# Substitutions in a minibinder against a Neisseria ArsR/SmtB family transcription factor

The target is an ArsR/SmtB family transcription factor from Neisseria.

Target sequence: MPQQTMRLLKNCIPVFTVLTDENRHKILYLLLENGKMNVNEITDKIHLSRPAVSHHLKIMLQAQTVSVEQIGKERFYSIAMREATEQLKQVVALMEQHCPSNRSS

Starting binder sequence: SEPLKRALKIARLILRILVKIGEKELAIRLLVAFFGFKAKNGSPEEVDELRKFTASVMDELGFSPEDIKEVWERVDKALQ

Co-folded model of the target and the binder:
Amino acid sequence: MPQQTMRLLKNCIPVFTVLTDENRHKILYLLLENGKMNVNEITDKIHLSRPAVSHHLKIMLQAQTVSVEQIGKERFYSIAMREATEQLKQVVALMEQHCPSNRSS
Amino acid sequence: SEPLKRALKIARLILRILVKIGEKELAIRLLVAFFGFKAKNGSPEEVDELRKFTASVMDELGFSPEDIKEVWERVDKALQ
Repeated sequence: MPQQTMRLLKNCIPVFTVLTDENRHKILYLLLENGKMNVNEITDKIHLSRPAVSHHLKIMLQAQTVSVEQIGKERFYSIAMREATEQLKQVVALMEQHCPSNRSS
Repeated sequence: SEPLKRALKIARLILRILVKIGEKELAIRLLVAFFGFKAKNGSPEEVDELRKFTASVMDELGFSPEDIKEVWERVDKALQ
């Protein structure tokens, strides 16, 4: 299905874009370890300015790898991978079709 | 090799997230498929790195002995 394959690949671009940057990796690890965090808490643990952290979080939010909620005056970010997980299932299925290991199972 | 090490870092992050959110079966599928994909064109040194990575990540993520056995069986088939 060439059209469905092209759609799948295009939909994965934002998630892969998030995963190509070492600073966004650090942010994901922080959220995995600590749960939800605001921008100041993240900035305190990473060698980036607050505007740079906020910029990375905007990219990650747009790719649906994190979510944000307002608690009082603060915005808190957390891992949110529902859409990304669905995309990963489809990518894994493509890899399985091109991998000999799946022929026997 | 540096390209393989980058791919392993990304794969570990994805696998860690998947297990954290309750998607362990998808994590197993990804681990086996990733291994097969990278091993197909990999040097013996790269395949050795993939084996070490696989063992390390399964230990880190607390895979059961049954899951570990399944992963290795499917990985070994990918090398044939």

All structures and effects described here are a structural model's predictions, plausible but untested by experiment.

## I10D

Binder I10, in helix 1, rests against target L19. Judged against the starting design, I10D confers diminished predicted binding and is dropped. The aspartate touches target T20 instead, so the likely cost is the lost hydrophobic contact with L19.

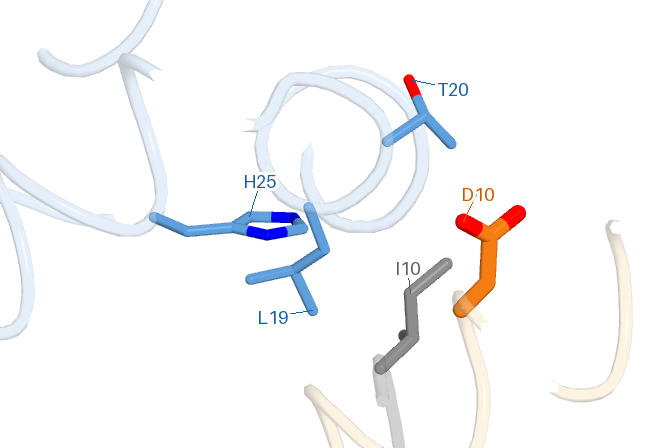
I10D, with the old side chain in gray, the new one in orange, and target L19, T20 and H25 in blue. Throughout, dashed lines are the polar contacts of just the one model drawn; the discussion ignores those that don't recur across predictions.

## E23M+R74Y

Binder E23, in a loop, contacts target T85, while R74 in helix 4 grazes target E96 and N102. With E23M+R74Y, modelled affinity falls, and neither substitution is kept. The methionine still meets T85, but the tyrosine brushes only N102. Removing a positive charge near E96 may contribute, though the two effects cannot be separated.

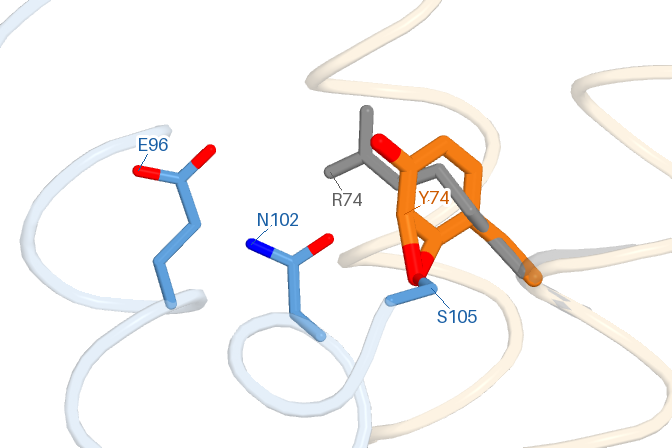
R74Y beside target E96, N102 and S105.

## L26K+L30Q

In binder helix 2, both leucines lie against target V92, and L26 also meets target K89. L26K+L30Q is expected to weaken binding greatly and is discarded. The model cannot place this candidate reliably. Polar side chains probably suit the surface around V92 poorly, and the new lysine may repel K89.

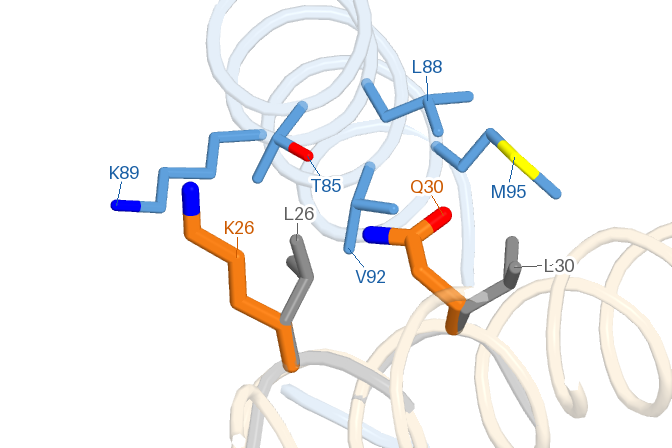
L26K+L30Q laid onto the earlier design's pose, with target T85, L88, K89, V92 and M95.

## L26W+L30A

The same leucines over target V92 now become one larger and one smaller nonpolar residue. Judged against the working design, L26W+L30A confers essentially no change in predicted binding, so the leucines stay. Both new residues touch V92, and the tryptophan also meets target K89. This patch seems to depend more on nonpolar character than on exact shape.

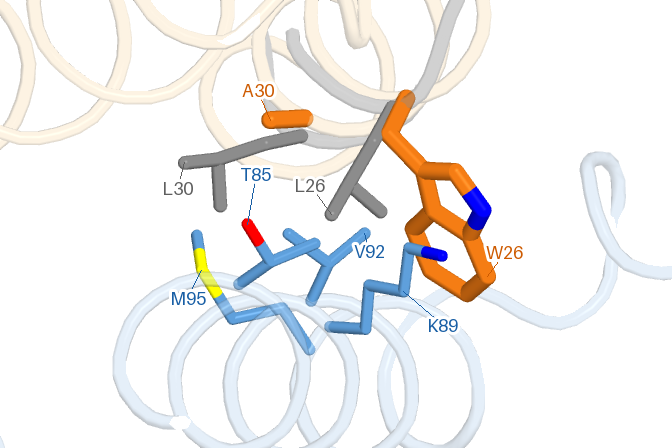
L26W+L30A with target T85, K89, V92 and M95.

## I14M+F34Y

Binder I14 in helix 1 contacts target L19, and F34 in helix 2 skims target M95. With I14M+F34Y, computed affinity stays about where it was, and the pair is set aside. The methionine trades L19 for target L88, plausibly an even hydrophobic exchange, while the tyrosine remains marginal.

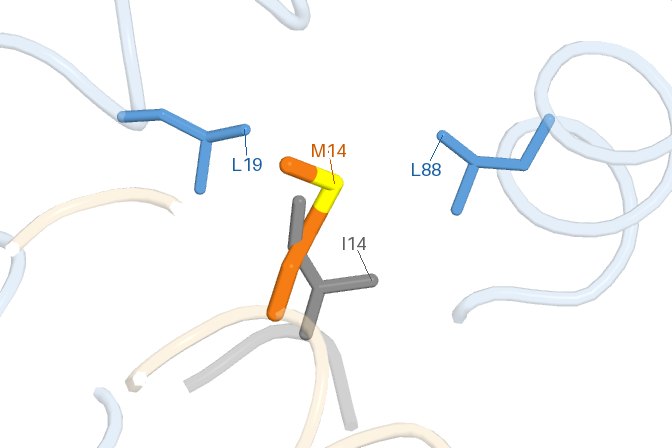
I14M with target L19 and L88.

## L13K+F37I

Binder L13 in helix 1 sits among target L19, H25, L28 and Y29, and F37 in helix 2 meets target M95. L13K+F37I is expected to improve binding, and this candidate becomes the working design.

The isoleucine keeps the M95 contact. The lysine lies against target T20 and H25, with a hydrogen bond to the T20 backbone and another from its own backbone to H25. Its neighbours adjust: binder I10 moves from target L19 to T20, binder I14 gains target F16, and binder I17 gains target L19. The hydrogen bonds and repacking probably explain the gain, although F37I may share in it.

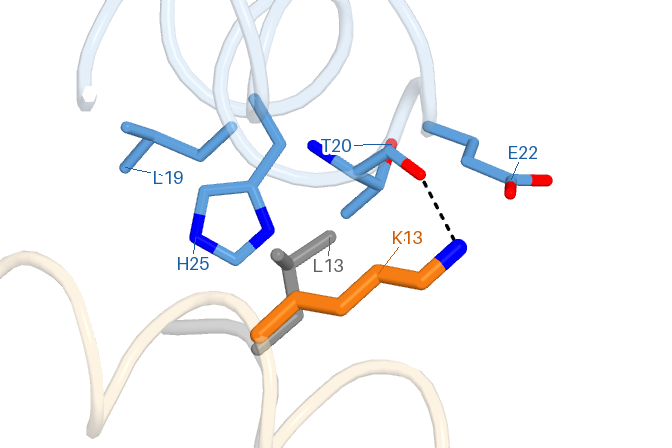
L13K, with the old binder laid onto the new pose, near target L19, T20, E22 and H25.

## I14V+L30Y

Binder I14 now touches target F16 and L19, while L30 spans target V92 and M95. Judged against the working design, I14V+L30Y confers diminished predicted binding and is rejected. The valine loses F16 and the tyrosine loses M95. Binder K13 also loses its hydrogen bond to target T20, and binder I17 its contacts with target L19 and Y29, suggesting a looser fit along both helices.

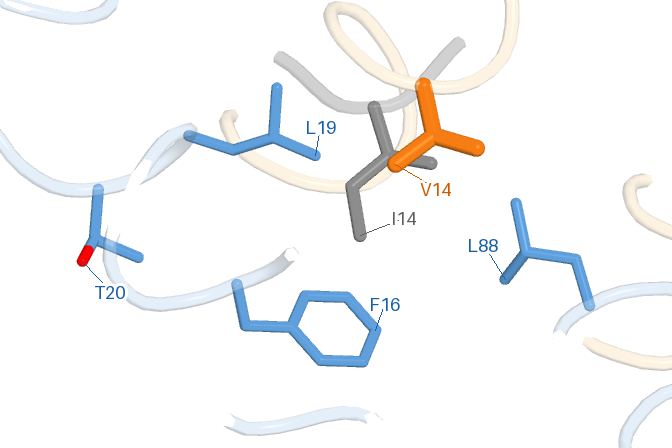
I14V with target F16, L19, T20 and L88.

## I10D on the L13K+F37I background

Binder I10 now rests on target T20 rather than L19. With I10D, predicted affinity rises, and the substitution is carried forward. The aspartate keeps the T20 contact, so contacts alone do not explain the gain. Plausibly, it now has no L19 packing to forfeit and suits a more polar neighbour. The same substitution can have opposite effects in different backgrounds.

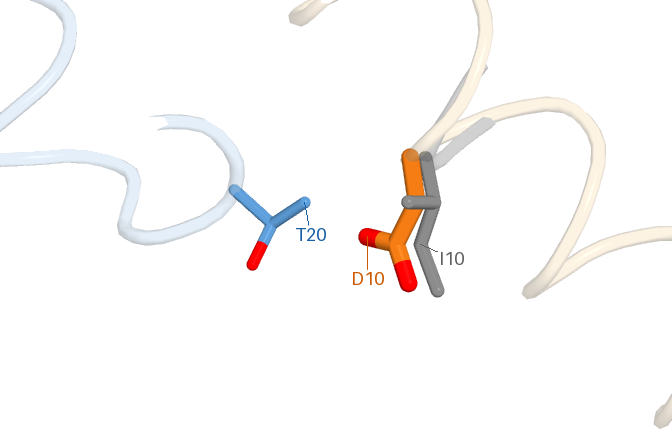
I10D beside target T20.

## K77E

Binder K77 in helix 4 only grazes target S101. K77E is expected to leave binding much as it is and is not adopted. The glutamate is equally peripheral, which probably explains why reversing the charge matters little.

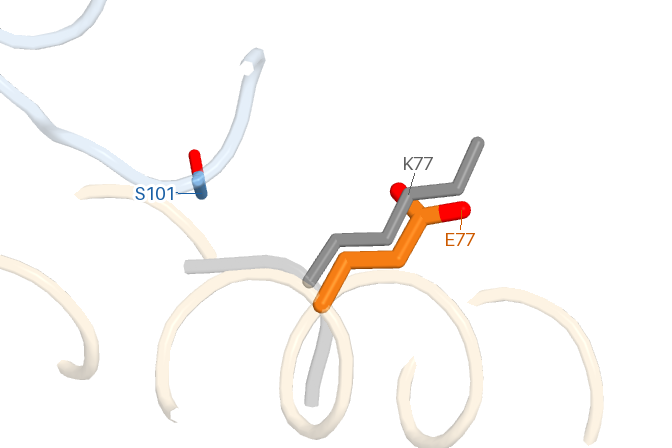
K77E beside target S101.

## I17L

Binder I17 in helix 1 nestles among target L19, H25, L28 and Y29. Judged against the working design, I17L confers diminished modelled binding, so isoleucine stays. Leucine loses L19 while retaining the others. Because the two residues are isomers, the position of the branch appears to matter here.

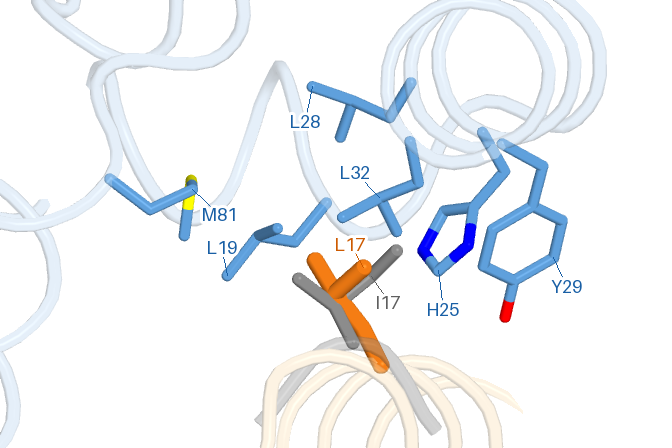
I17L with target L19, H25, L28, Y29, L32 and M81.

## V71I

Binder V71 in helix 4 makes no lasting contact with the target. With V71I, predicted affinity stays about level, and valine is retained. The isoleucine also lies outside the interface, the likely reason it has little effect.

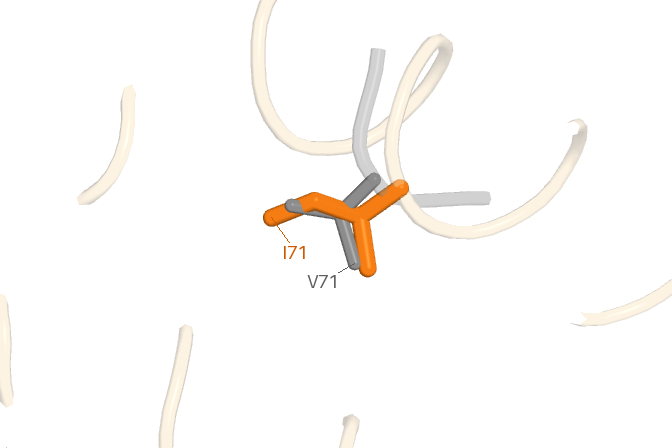
V71I, with no target residue near enough to draw.

## A78M

Binder A78 in helix 4 lightly brushes target S101. A78M is expected to leave binding about as it is and is not kept. The methionine reaches target C99, but this added loop contact apparently contributes little.

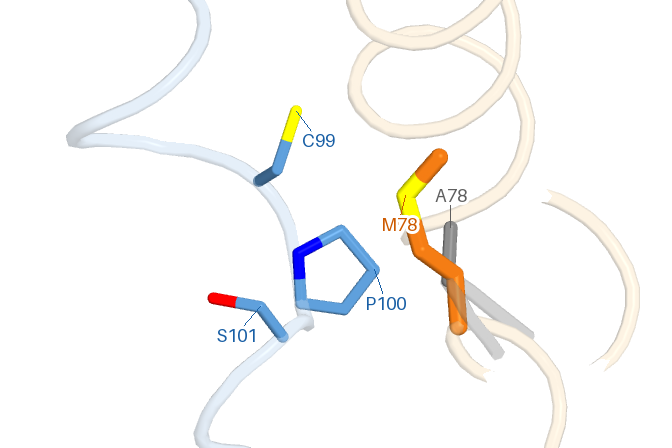
A78M with target C99, P100 and S101.

## R16S+K20A

In binder helix 1, R16 lies against target H25 and Y29, and K20 against target L32. Judged against the working design, R16S+K20A confers improved predicted binding, and both substitutions are carried forward. The serine hydrogen-bonds to target Y29 through both side chain and backbone, and the alanine packs against the same tyrosine. Shorter side chains may let the helix settle closer, though neither substitution is tested alone.

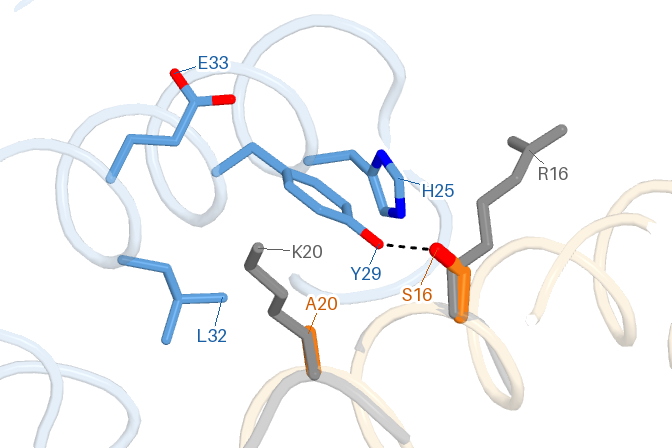
R16S+K20A with target H25, Y29, L32 and E33.

## K13L+R29Y

Binder K13 hydrogen-bonds with target T20 and H25 and now forms a salt bridge with target E22. Binder R29, in helix 2, touches target V92 and pairs with target E96. With K13L+R29Y, computed affinity falls steeply, and the candidate is discarded. No reliable bound arrangement emerges. Losing salt bridges on both helices at once is a likely cause, but the share of each substitution is unknown.

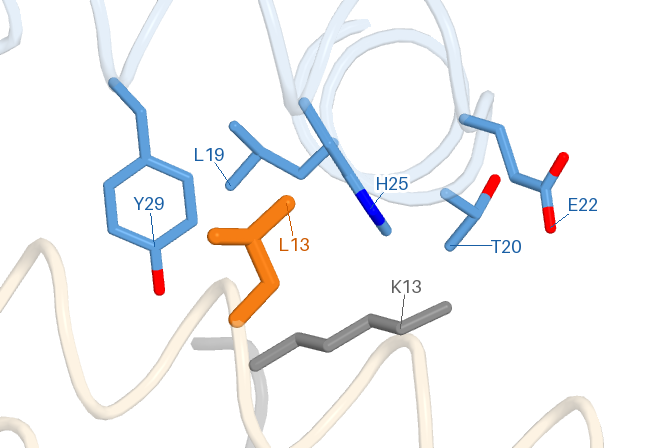
K13L with target L19, T20, E22, H25 and Y29.

## G36A+E66D

Binder G36 in helix 2 skims target C99, and E66 in helix 4 has no stable target partner. G36A+E66D is expected to leave binding roughly unchanged and is set aside. The alanine packs against C99, the aspartate stays unengaged, and binder K9 gains a salt bridge to target E22. The contacts do not reveal why these additions bring no benefit.

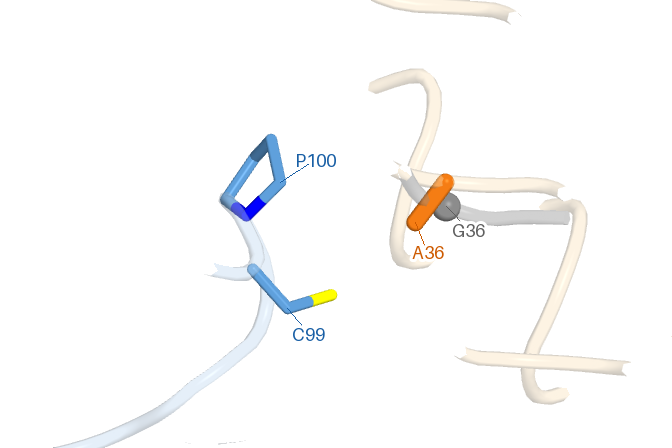
G36A with target C99 and P100.

## G42A+Q80N

Binder G42 and Q80 are loop residues without persistent target contacts. Judged against the working design, G42A+Q80N confers no appreciable change in predicted binding and is not adopted. Neither replacement engages the target, presumably leaving the interface undisturbed.

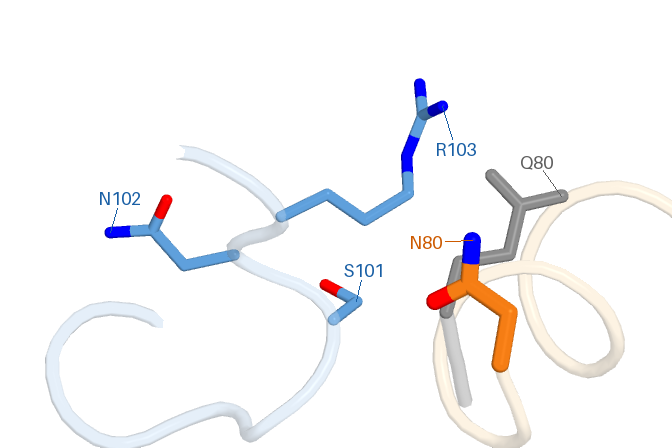
Q80N with target S101, N102 and R103.

## K13R+S16E

Binder K13 engages target T20, E22 and H25, while S16 hydrogen-bonds to target Y29. With K13R+S16E, modelled affinity stays about where it was, and the working design stands. The arginine preserves the hydrogen bonds but touches E22 without a salt bridge. The glutamate keeps the backbone bond to Y29 and forms a side-chain bond to H25. These polar exchanges may roughly balance.

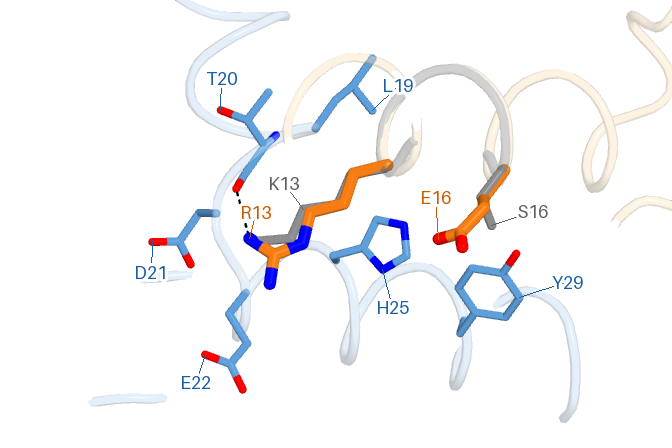
K13R+S16E with target L19, T20, D21, E22, H25 and Y29.

## L18A+A33V

Binder L18 in helix 1 just reaches target L88, and A33 in helix 2 sits against target M95. L18A+A33V is expected to weaken binding greatly and is rejected. The new alanine has no stable target contact, while the valine still meets M95. Binder L26 loses target V92 and binder L30 loses M95, although binder E23 gains a salt bridge to target K89. Valine may wedge helix 2 away, or trimming L18 may undermine the binder's own packing.

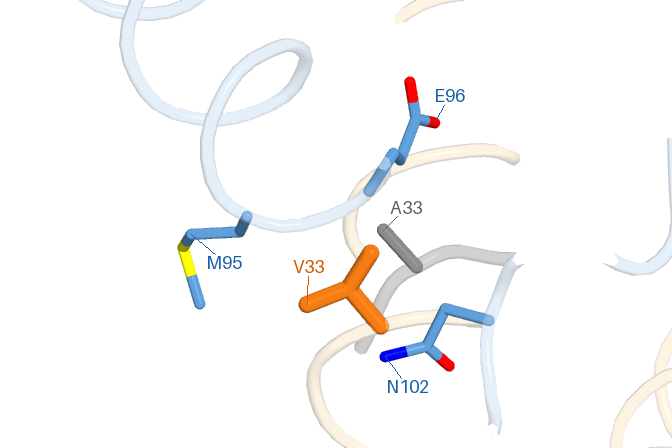
A33V with target M95, E96 and N102.

## What this target wants from a binder

The best design carries I10D+L13K+R16S+K20A+F37I. It is predicted to bind far better than the starting design, and its interface is modelled with confidence.

Final sequence: SEPLKRALKDARKILSILVAIGEKELAIRLLVAFFGIKAKNGSPEEVDELRKFTASVMDELGFSPEDIKEVWERVDKALQ

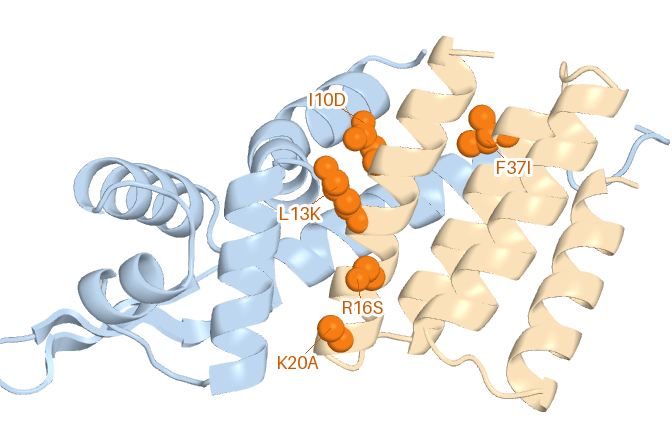
The final complex, with the target in pale blue, the binder in pale orange, and side chains that differ from the start as orange spheres.

On binder helix 1, the predictions favor polar contacts beside closely fitted hydrophobic ones. Position 13 suits a long, positive side chain reaching target T20, E22 and H25. Isoleucines at 14 and 17 cover the patch around target L19, and serine at 16 with alanine at 20 fits target Y29. Aspartate at 10 is favored only once that position has moved from target L19 to T20.

On helix 2, they favor nonpolar residues at 26, 30, 33 and 37 over target V92 and M95, with binder R29 alongside to pair with target E96.

They argue against leucine at 17 and against several paired changes: polar residues at 26 and 30, removal of the positive charges at 13 and 29, I14V+L30Y, L18A+A33V and E23M+R74Y. The other substitutions tried in helix 4 and the loops make little predicted difference.